# Antibody variants against a bacterial ASCH domain-containing protein

Target, an ASCH domain-containing protein from bacteria: MMKFSKEYSKLTKKRFTTIRKNTRRYKPESIYDIITPKQKFRARIISREYITKKDITDFIALYDADCFYKRELIELLEKWYGEHFDDFVLITLERIDE

Starting antibody Fv, with each chain numbered sequentially: VH: QVQLQESGPGLVKPSETLSLTCTVSGFSVSKYPLHWVRQAPGKGLEWLGVISYIGITDYNTPFTSRLTISVDTSKNQFSLKLSSVTAADTAVYYCARGYEGAIDHWGQGTLVTVSS VL: EIVLTQSPDFQSVTPKEKVTITCRASQSVKTYLHWYQQKPDQSPKLLIKHASTLESGIPSRFSGSGSGTDFTLTINSLEAEDAATYYCQQDNSRPWTFGQGTKLEIK

Here is the predicted structure of the unmutated complex.
């Protein structure tokens, strides 16, 4: 189960991303229930890429979190995982229709 | 060399829709967040909203039901529509470019008067 | 929403003097605070970004300082061309907001 705190624009797309702390959970081909305030659907993990905060670009911040600047996303990650935590994965998911 | 220019009708009747276009040169609308800001005569600056080139928007709270910002990357333009206008919407309207949280380039501004 | 309150609303100033304008945020904006100058009948112009970074082409008599909730714009030796209205703006949290403005006039 992956929860999203709001209806990010990415969640209307066939493929979308999420940034999570680097754990063993997020394996390619795994299927997750995606839970948002208004929706529930299933998605398959397509890819998993190791990243740090330095790897976050304005484009990643826009596509992943509806942020207009990378700073906004970096600060959210620091709020959630701590200022010194820097071991993330960029997960690409594909929605499973019906 | 970076330029933004607002265009549209300067007079709009109450209850109608205010519509403006910003034409930009010297940069691509696909590279920067794009803002609308207004200023009523003799008053301060009021942020209206922002758009990214993929169409993600955020609007100031009083305008969420009336404001639409859109972008046309093929024309290097972005636009504003404000519905159900009243005299309180009389202002100079600026289009502007965002950079790292600041607004680094502003259009010349265009006065829109709402009058019956 | 973060409210930015500038002080003073209006100041009549003498050339060559040091002028200080303040901006206070209703909650912390860290260093995500920017200053603009607007001369009569002109568009605003960015002066200072990120509390203290002077924008390219802006005279060195302008400086900014502060973090959190309290910020200051300083003009170290006022020139006649500095007569304008000055605004602070934050981008720490949406909606992004401006202060109410500070008008400087020359005595």
């Amino acid at each position: 189960m992956m929860k999203f705190s709001k209806e990010y624009s990415k969640l209307t797309k066939k493929r979308f991303t999420t940034i999570r702390k680097n754990t063993r959970r997020y394996k390619p081909e795994s299927i997750y229930d995606i839970i948002t305030p208004k929706q529930k659907f299933r998605a398959r993990i397509i890819s998993r890429e190791y990243i740090t905060k330095k790897d976050i670009t304005d484009f990643i911040a826009l596509y992943d979190a509806d942020c207009f600047y990378k700073r906004e996303l970096i600060e959210l990650l620091e709020k959630w995982y701590g200022e010194h935590f820097d071991d993330f994965v960029l997960i690409t998911l594909e929605r499973i229709d019906e | 060399q970076v330029q933004l220019q607002e265009s549209g009708p300067g007079l709009v009747k109450p209850s109608e829709t205010l519509s403006l276009t910003c034409t930009v040169s010297g940069f691509s609308v696909s590279k920067y967040p794009l803002h609308w800001v207004r200023q009523a005569p003799g008053k301060g600056l009021e942020w209206l909203g922002v758009i990214s080139y993929i169409g993600i928007t955020d609007y100031n709270t009083p305008f969420t039901s009336r404001l639409t910002i859109s972008v046309d990357t093929s024309k290097n333009q972005f636009s504003l529509k404000l519905s159900s206008v009243t005299a309180a919407d009389t202002a100079v309207y600026y289009c502007a470019r965002g950079y790292e949280g600041a607004i680094d380039h502003w259009g010349q501004g265009t006065l829109v008067t709402v009058s019956s | 929403e973060i409210v930015l309150t500038q002080s003073p609303d209006f100041q009549s100033v003498t050339p060559k003097e040091k002028v200080t304008i303040t901006c206070r945020a209703s909650q912390s904006v860290k260093t995500y605070l920017h200053w603009y100058q607007q001369k009569p009948d002109q568009s605003p112009k960015l002066l200072i970004k990120h509390a203290s970074t002077l924008e390219s082409g802006i005279p060195s008599r302008f400086s900014g300082s502060g973090s959190g909730t309290d910020f200051t714009l300083t003009i170290n030796s006022l020139e006649a061309e500095d007569a304008a209205t000055y605004y602070c703006q934050q981008d720490n949290s949406r909606p992004w907001t401006f202060g109410q403005g500070t008008k400087l006039e020359i005595k």

All structures here, and all verdicts on whether a swap strengthens, weakens or maintains binding, come from computation rather than measurement.

## Heavy-chain CDR-H2 and target Phe68

Heavy-chain Asp58 rests against the ring of target Phe68. How does p.Asp58Phe compare with the starting design?

It ranks lower, so the starting design remains the running best. The variant cannot be placed reliably on the target, which leaves its contacts unknown. Two aromatic rings can pair well, but there may be too little room for that here.

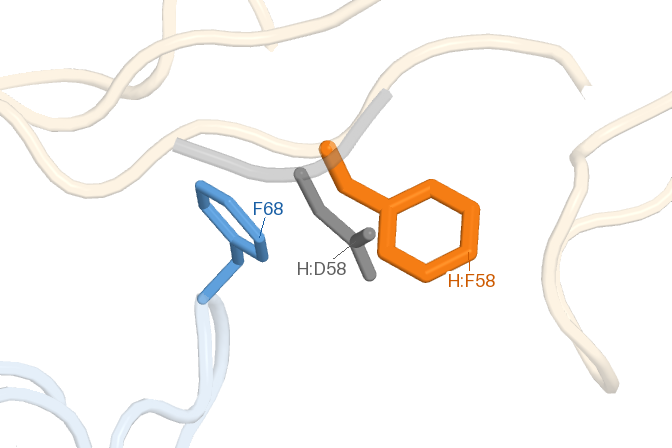
Heavy-chain p.Asp58Phe beside target Phe68, with the old side chain in gray, the new one in orange and the target residue in blue. Each close-up shows one of several predicted models, with close polar atoms joined by dashes; only those that persist from model to model count as bonds in the text.

Heavy-chain Ile51 only grazes target Phe68. What follows from p.Ile51Tyr?

The variant is predicted to bind far worse and is set aside. No dependable model of the complex emerges. Since the isoleucine has so little contact with the target, it may serve mainly to support its own loop, a role that a bulky ring could disturb.

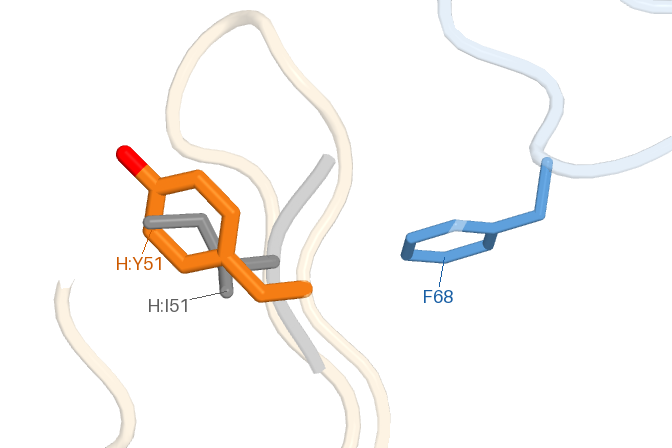
Heavy-chain p.Ile51Tyr, shown with target Phe68.

Heavy-chain Ser52 lies against target Leu62 and Phe68. What does p.Ser52Val do?

It ranks about level with the running best, and serine stays. Valine touches the same target residues. Elsewhere, heavy-chain His35 gains a hydrogen bond to target Tyr69, heavy-chain Glu100 gains a backbone hydrogen bond with target Asp58, and heavy-chain Ile56 reaches target Phe68. However, heavy-chain Tyr99 loses its backbone hydrogen bond with target Tyr69, and light-chain Lys30 and Tyr32 lose their polar links to target Glu75. The gains and losses may simply cancel.

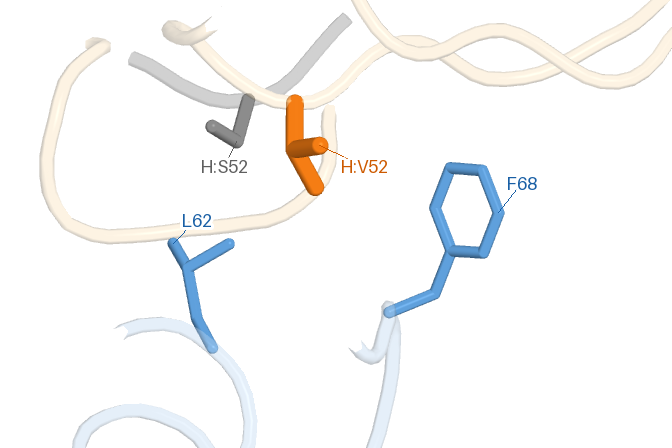
Heavy-chain p.Ser52Val, shown with target Leu62 and Phe68.

## Light-chain CDR-L3 and the target's charged helix

Light-chain Asn92 makes only glancing contact with Arg71 and Glu75 on a target helix. Where does p.Asn92Lys rank?

It comes out ahead in the prediction and becomes the running best. The lysine lies along target Glu75 and forms a salt bridge with it, so its greater reach and positive charge probably explain the gain. Heavy-chain His35 and Tyr53 also gain hydrogen bonds to target Tyr69 and Tyr63, respectively, while heavy-chain Tyr99 loses its backbone hydrogen bond with target Tyr69.

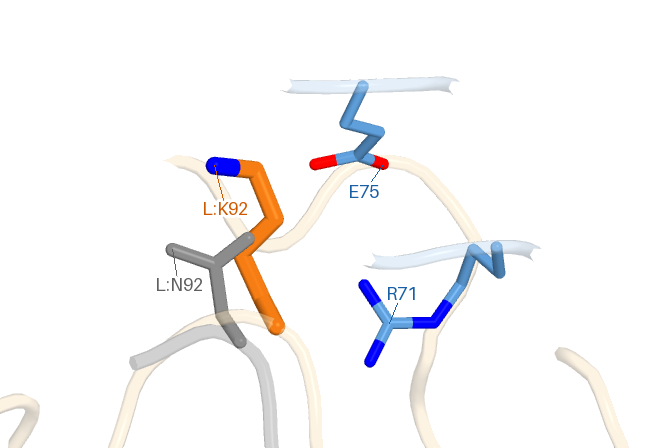
Light-chain p.Asn92Lys, shown with target Arg71 and Glu75.

Light-chain Arg94 leans on target Phe68 and forms a salt bridge with target Glu72. How does p.Arg94Lys fare?

Predicted binding is essentially unchanged, and the swap is not carried forward. Lysine keeps both the ring contact and the salt bridge, which suggests that neither depends on arginine's guanidinium group.

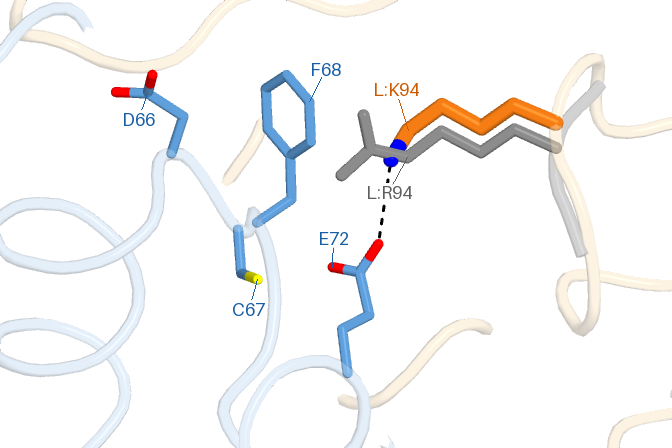
Light-chain p.Arg94Lys, shown with target Asp66, Cys67, Phe68 and Glu72.

## Heavy-chain CDR-H2 and target Asp66

In the running best, heavy-chain Ile56 sits against Asp66 in a target loop. What is the effect of p.Ile56Lys?

The calculation favors it, and it joins light-chain Lys92 in the running best. The new lysine donates a hydrogen bond to the backbone of target Asp66 and lies against target Phe68. A flexible chain with a polar tip plausibly suits this mixed surface better than isoleucine, whose side chain cannot form hydrogen bonds.

Other heavy-chain contacts adjust too. Ile54 trades target Leu62 for target Ser9 and Asp66, and Glu100 gains a backbone hydrogen bond with target Asp58. Heavy-chain Ser52 leaves target Leu62, and heavy-chain Tyr53 loses its hydrogen bond to target Tyr63.

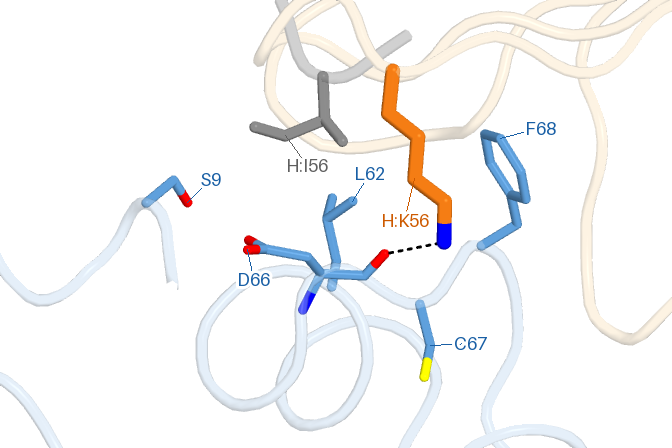
Heavy-chain p.Ile56Lys, shown with target Ser9, Leu62, Asp66, Cys67 and Phe68.

## Heavy-chain CDR-H3 near target Asp58 and Tyr69

Heavy-chain Tyr99 just brushes target Asp58 and Tyr69. What happens with p.Tyr99Trp?

This swap is expected to reduce affinity sharply and is dropped. Tryptophan makes fuller contact with target Asp58, yet no loss appears elsewhere, so the contacts do not explain the result. The larger ring may fit poorly within the antibody itself.

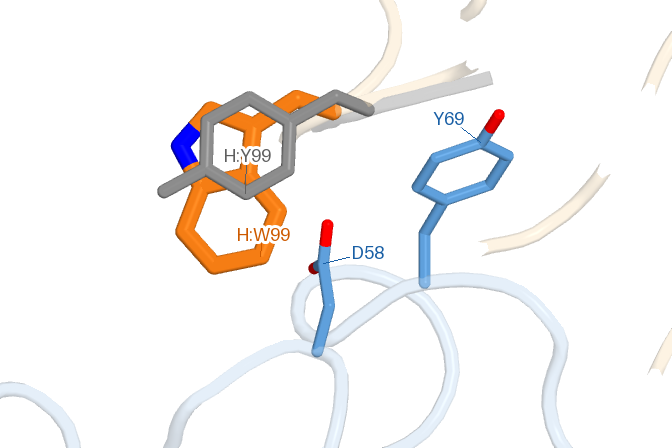
Heavy-chain p.Tyr99Trp, shown with target Asp58 and Tyr69.

What if the same heavy-chain tyrosine, with its faint contacts to target Asp58 and Tyr69, undergoes p.Tyr99Glu instead?

The variant comes out behind in the prediction, and tyrosine stays. Glutamate skims the same target residues. Its charge may be unwelcome near target Asp58, but together with the tryptophan result, this suggests that tyrosine's particular size and shape matter.

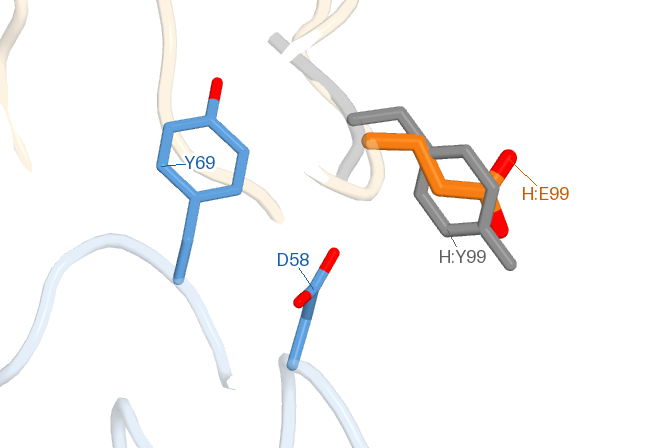
Heavy-chain p.Tyr99Glu, shown with target Asp58 and Tyr69.

## Light-chain CDR-L1 and target Arg71

Light-chain Tyr32 lies against the positively charged target Arg71. How does the calculation treat p.Tyr32Glu?

It strongly disfavors the swap, leaving the running best unchanged. Glutamate keeps the contact with target Arg71 and adds a salt bridge, and light-chain Trp96 gains contact with target Phe68. Heavy-chain Lys56, though, loses its hydrogen bond to the backbone of target Asp66. The new charge pair probably cannot replace a broad aromatic surface, especially with the acidic target Glu75 nearby.

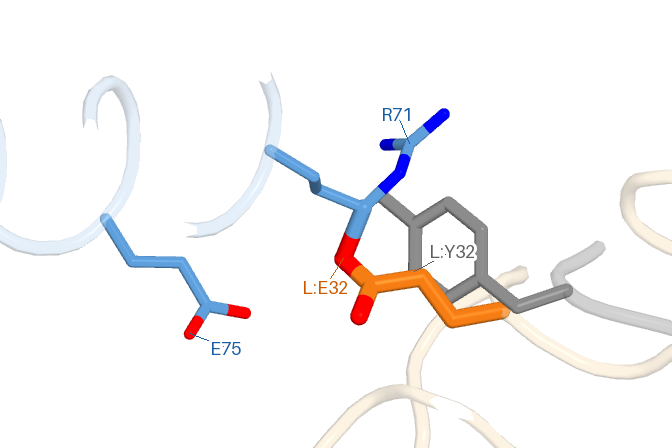
Light-chain p.Tyr32Glu, shown with target Arg71 and Glu75.

## Heavy-chain CDR-H1 and the target's aromatic pair

Heavy-chain Pro33 meets the rings of target Phe68 and Tyr69. What comes of p.Pro33Phe?

The variant ranks far lower and is discarded. Its position on the target is too uncertain for contacts to be read. One possibility is that phenylalanine overfills a space that suits the compact proline.

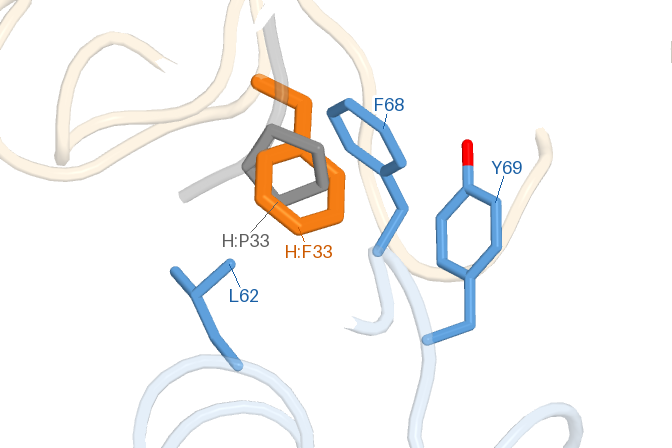
Heavy-chain p.Pro33Phe, shown with target Leu62, Phe68 and Tyr69.

Heavy-chain p.Pro33Glu puts a flexible acid where proline touches target Phe68 and Tyr69. How does it compare?

Much weaker binding is predicted, so proline remains. Again there is no trustworthy bound arrangement. Burying a charge against aromatic rings is likely to be costly, and the loop may also miss proline's rigidity.

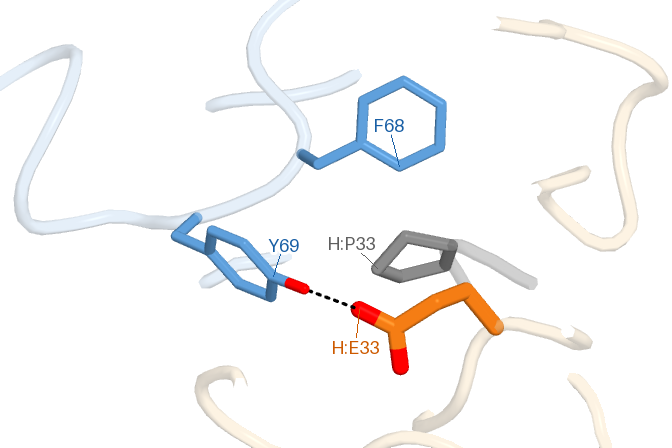
Heavy-chain p.Pro33Glu, shown with target Phe68 and Tyr69.

What about heavy-chain p.Pro33Tyr, which brings a hydroxyl-bearing ring to proline's contact with target Phe68 and Tyr69?

It falls far behind in the prediction and is not kept. Tyrosine touches both rings and hydrogen-bonds to the backbone of target Phe68, but the antibody shifts on the target. Heavy-chain Ser52 now meets target Leu62, and heavy-chain Tyr53 and Ile54 engage target Phe59. Meanwhile heavy-chain His35 loses its hydrogen bond to target Tyr69, and heavy-chain Ile54 leaves target Ser9 and Asp66. All three replacements are larger than proline, which suggests a site with little room to spare.

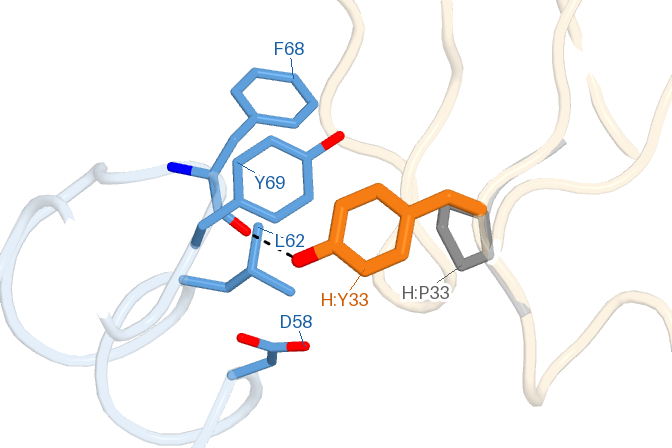
Heavy-chain p.Pro33Tyr, with the old binder laid onto the new pose, beside target Asp58, Leu62, Phe68 and Tyr69.

## Heavy-chain loops facing target Lys70 and Phe68

Heavy-chain Glu100 lies along target Lys70, forms a salt bridge with it and makes a backbone hydrogen bond with target Asp58. What does p.Glu100Trp do?

A large loss of affinity is expected, and glutamate is retained. The calculation yields no reliable placement for this variant. Tryptophan cannot supply the negative charge that pairs with target Lys70, and its bulk probably adds to the penalty.

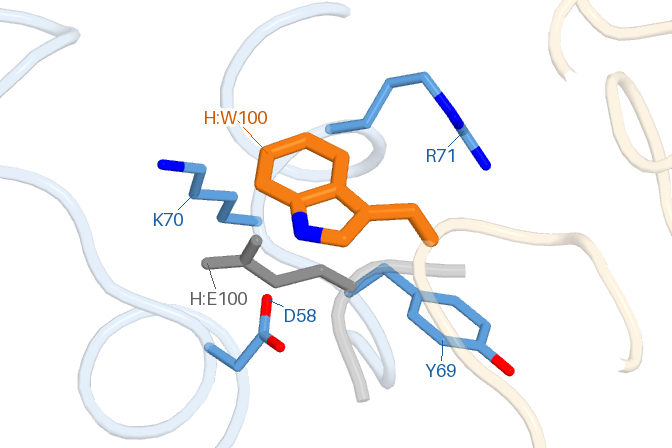
Heavy-chain p.Glu100Trp, shown with target Asp58, Tyr69, Lys70 and Arg71.

Heavy-chain Ile51 still has only marginal contact with target Phe68. Where does p.Ile51Phe land?

It ranks far below the running best and is dropped, with its binding geometry unresolved. Phenylalanine fares much as tyrosine does here, so the likely problem is the ring they share rather than tyrosine's hydroxyl.

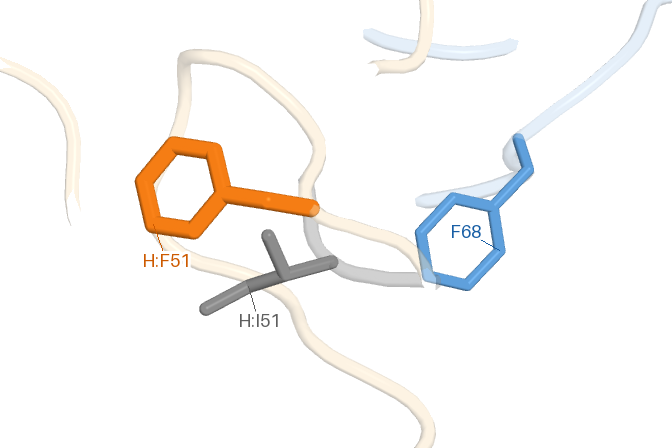
Heavy-chain p.Ile51Phe, shown with target Phe68.

## CDR-L3 and CDR-H2 around target Phe68

Light-chain Arg94 touches target Phe68 and pairs its charge with target Glu72. What is the result of p.Arg94Tyr?

The variant is predicted to bind better and becomes the running best. Tyrosine rests against both target residues and hydrogen-bonds to target Glu72. Elsewhere, heavy-chain Tyr32 gains contact with target Phe59. Light-chain Lys92 recovers a salt bridge to target Glu75 that is absent from the previous running best's model, although it also approaches the like charge of target Arg71. Position 94 apparently needs no positive charge when a ring can provide both surface contact and a hydrogen bond.

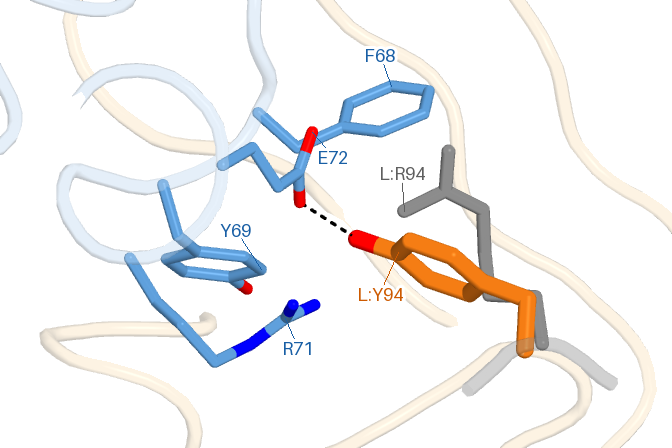
Light-chain p.Arg94Tyr, shown with target Phe68, Tyr69, Arg71 and Glu72.

Heavy-chain Ser52 now sits against target Phe68. How does p.Ser52Ile fare?

The prediction is roughly a tie, so serine stays. Isoleucine reaches target Leu62 and Asp66 as well as Phe68. However, light-chain Tyr94 no longer rests against target Glu72, and light-chain Lys92 loses both its salt bridge to target Glu75 and its closeness to target Arg71. As with valine, any benefit from a more hydrophobic side chain seems to be offset elsewhere.

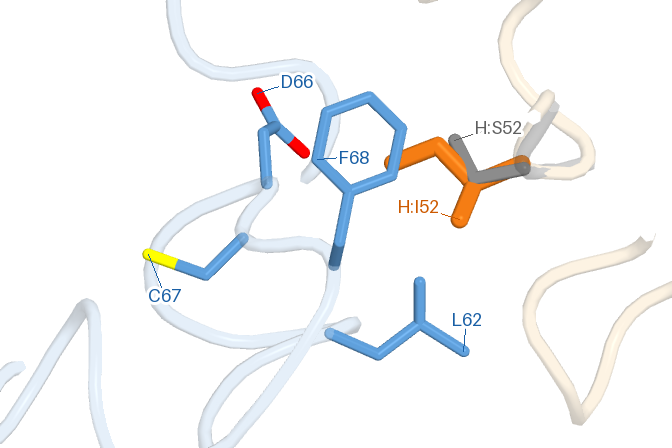
Heavy-chain p.Ser52Ile, shown with target Leu62, Asp66, Cys67 and Phe68.

## The whole interface

The best design overall combines light-chain p.Asn92Lys, heavy-chain p.Ile56Lys and light-chain p.Arg94Tyr. It ranks far higher than the starting design, and its interface is modelled with confidence.

Its sequence is: VH: QVQLQESGPGLVKPSETLSLTCTVSGFSVSKYPLHWVRQAPGKGLEWLGVISYIGKTDYNTPFTSRLTISVDTSKNQFSLKLSSVTAADTAVYYCARGYEGAIDHWGQGTLVTVSS VL: EIVLTQSPDFQSVTPKEKVTITCRASQSVKTYLHWYQQKPDQSPKLLIKHASTLESGIPSRFSGSGSGTDFTLTINSLEAEDAATYYCQQDKSYPWTFGQGTKLEIK

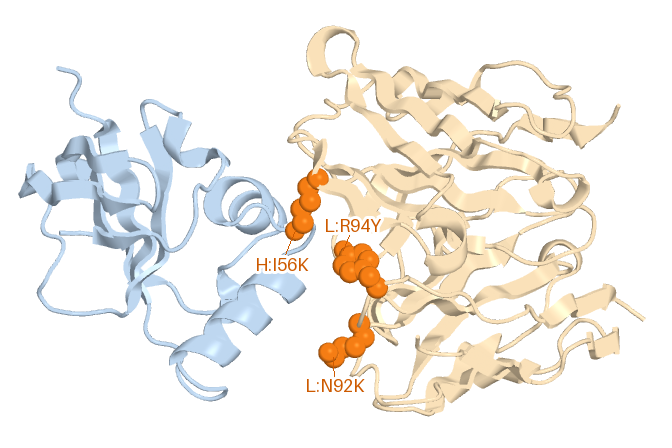
The whole final complex, with the target in pale blue, the binder in pale orange and the side chains that differ from the start as orange spheres.

The predictions favor a binder that fits closely around target Phe68 and Tyr69. Compact heavy-chain Pro33 meets both rings. Heavy-chain Val50, Ser52 and Lys56 join light-chain Tyr94 around target Phe68, while heavy-chain His35 and light-chain Trp96 hold target Tyr69. Side chains that combine surface contact with a hydrogen bond are preferred here: lysine at heavy-chain 56 for the backbone of target Asp66, and tyrosine at light-chain 94 for target Glu72.

Along the charged helix, the predictions favor an acid at heavy-chain 100 for target Lys70, a long basic side chain at light-chain 92 for target Glu75, and an aromatic ring at light-chain 32 against target Arg71. Light-chain Asp91 also forms a salt bridge with that arginine, though no variant tests it.

The calculation disfavors aromatic rings at heavy-chain 33, 51, 58 and 100, glutamate at heavy-chain 33 or light-chain 32, and tryptophan or glutamate in place of heavy-chain Tyr99. Heavy-chain 52 accepts valine or isoleucine without predicted benefit. A new salt bridge or a wider contact does not by itself secure better predicted binding, and residues that hardly reach the target can still be worth keeping.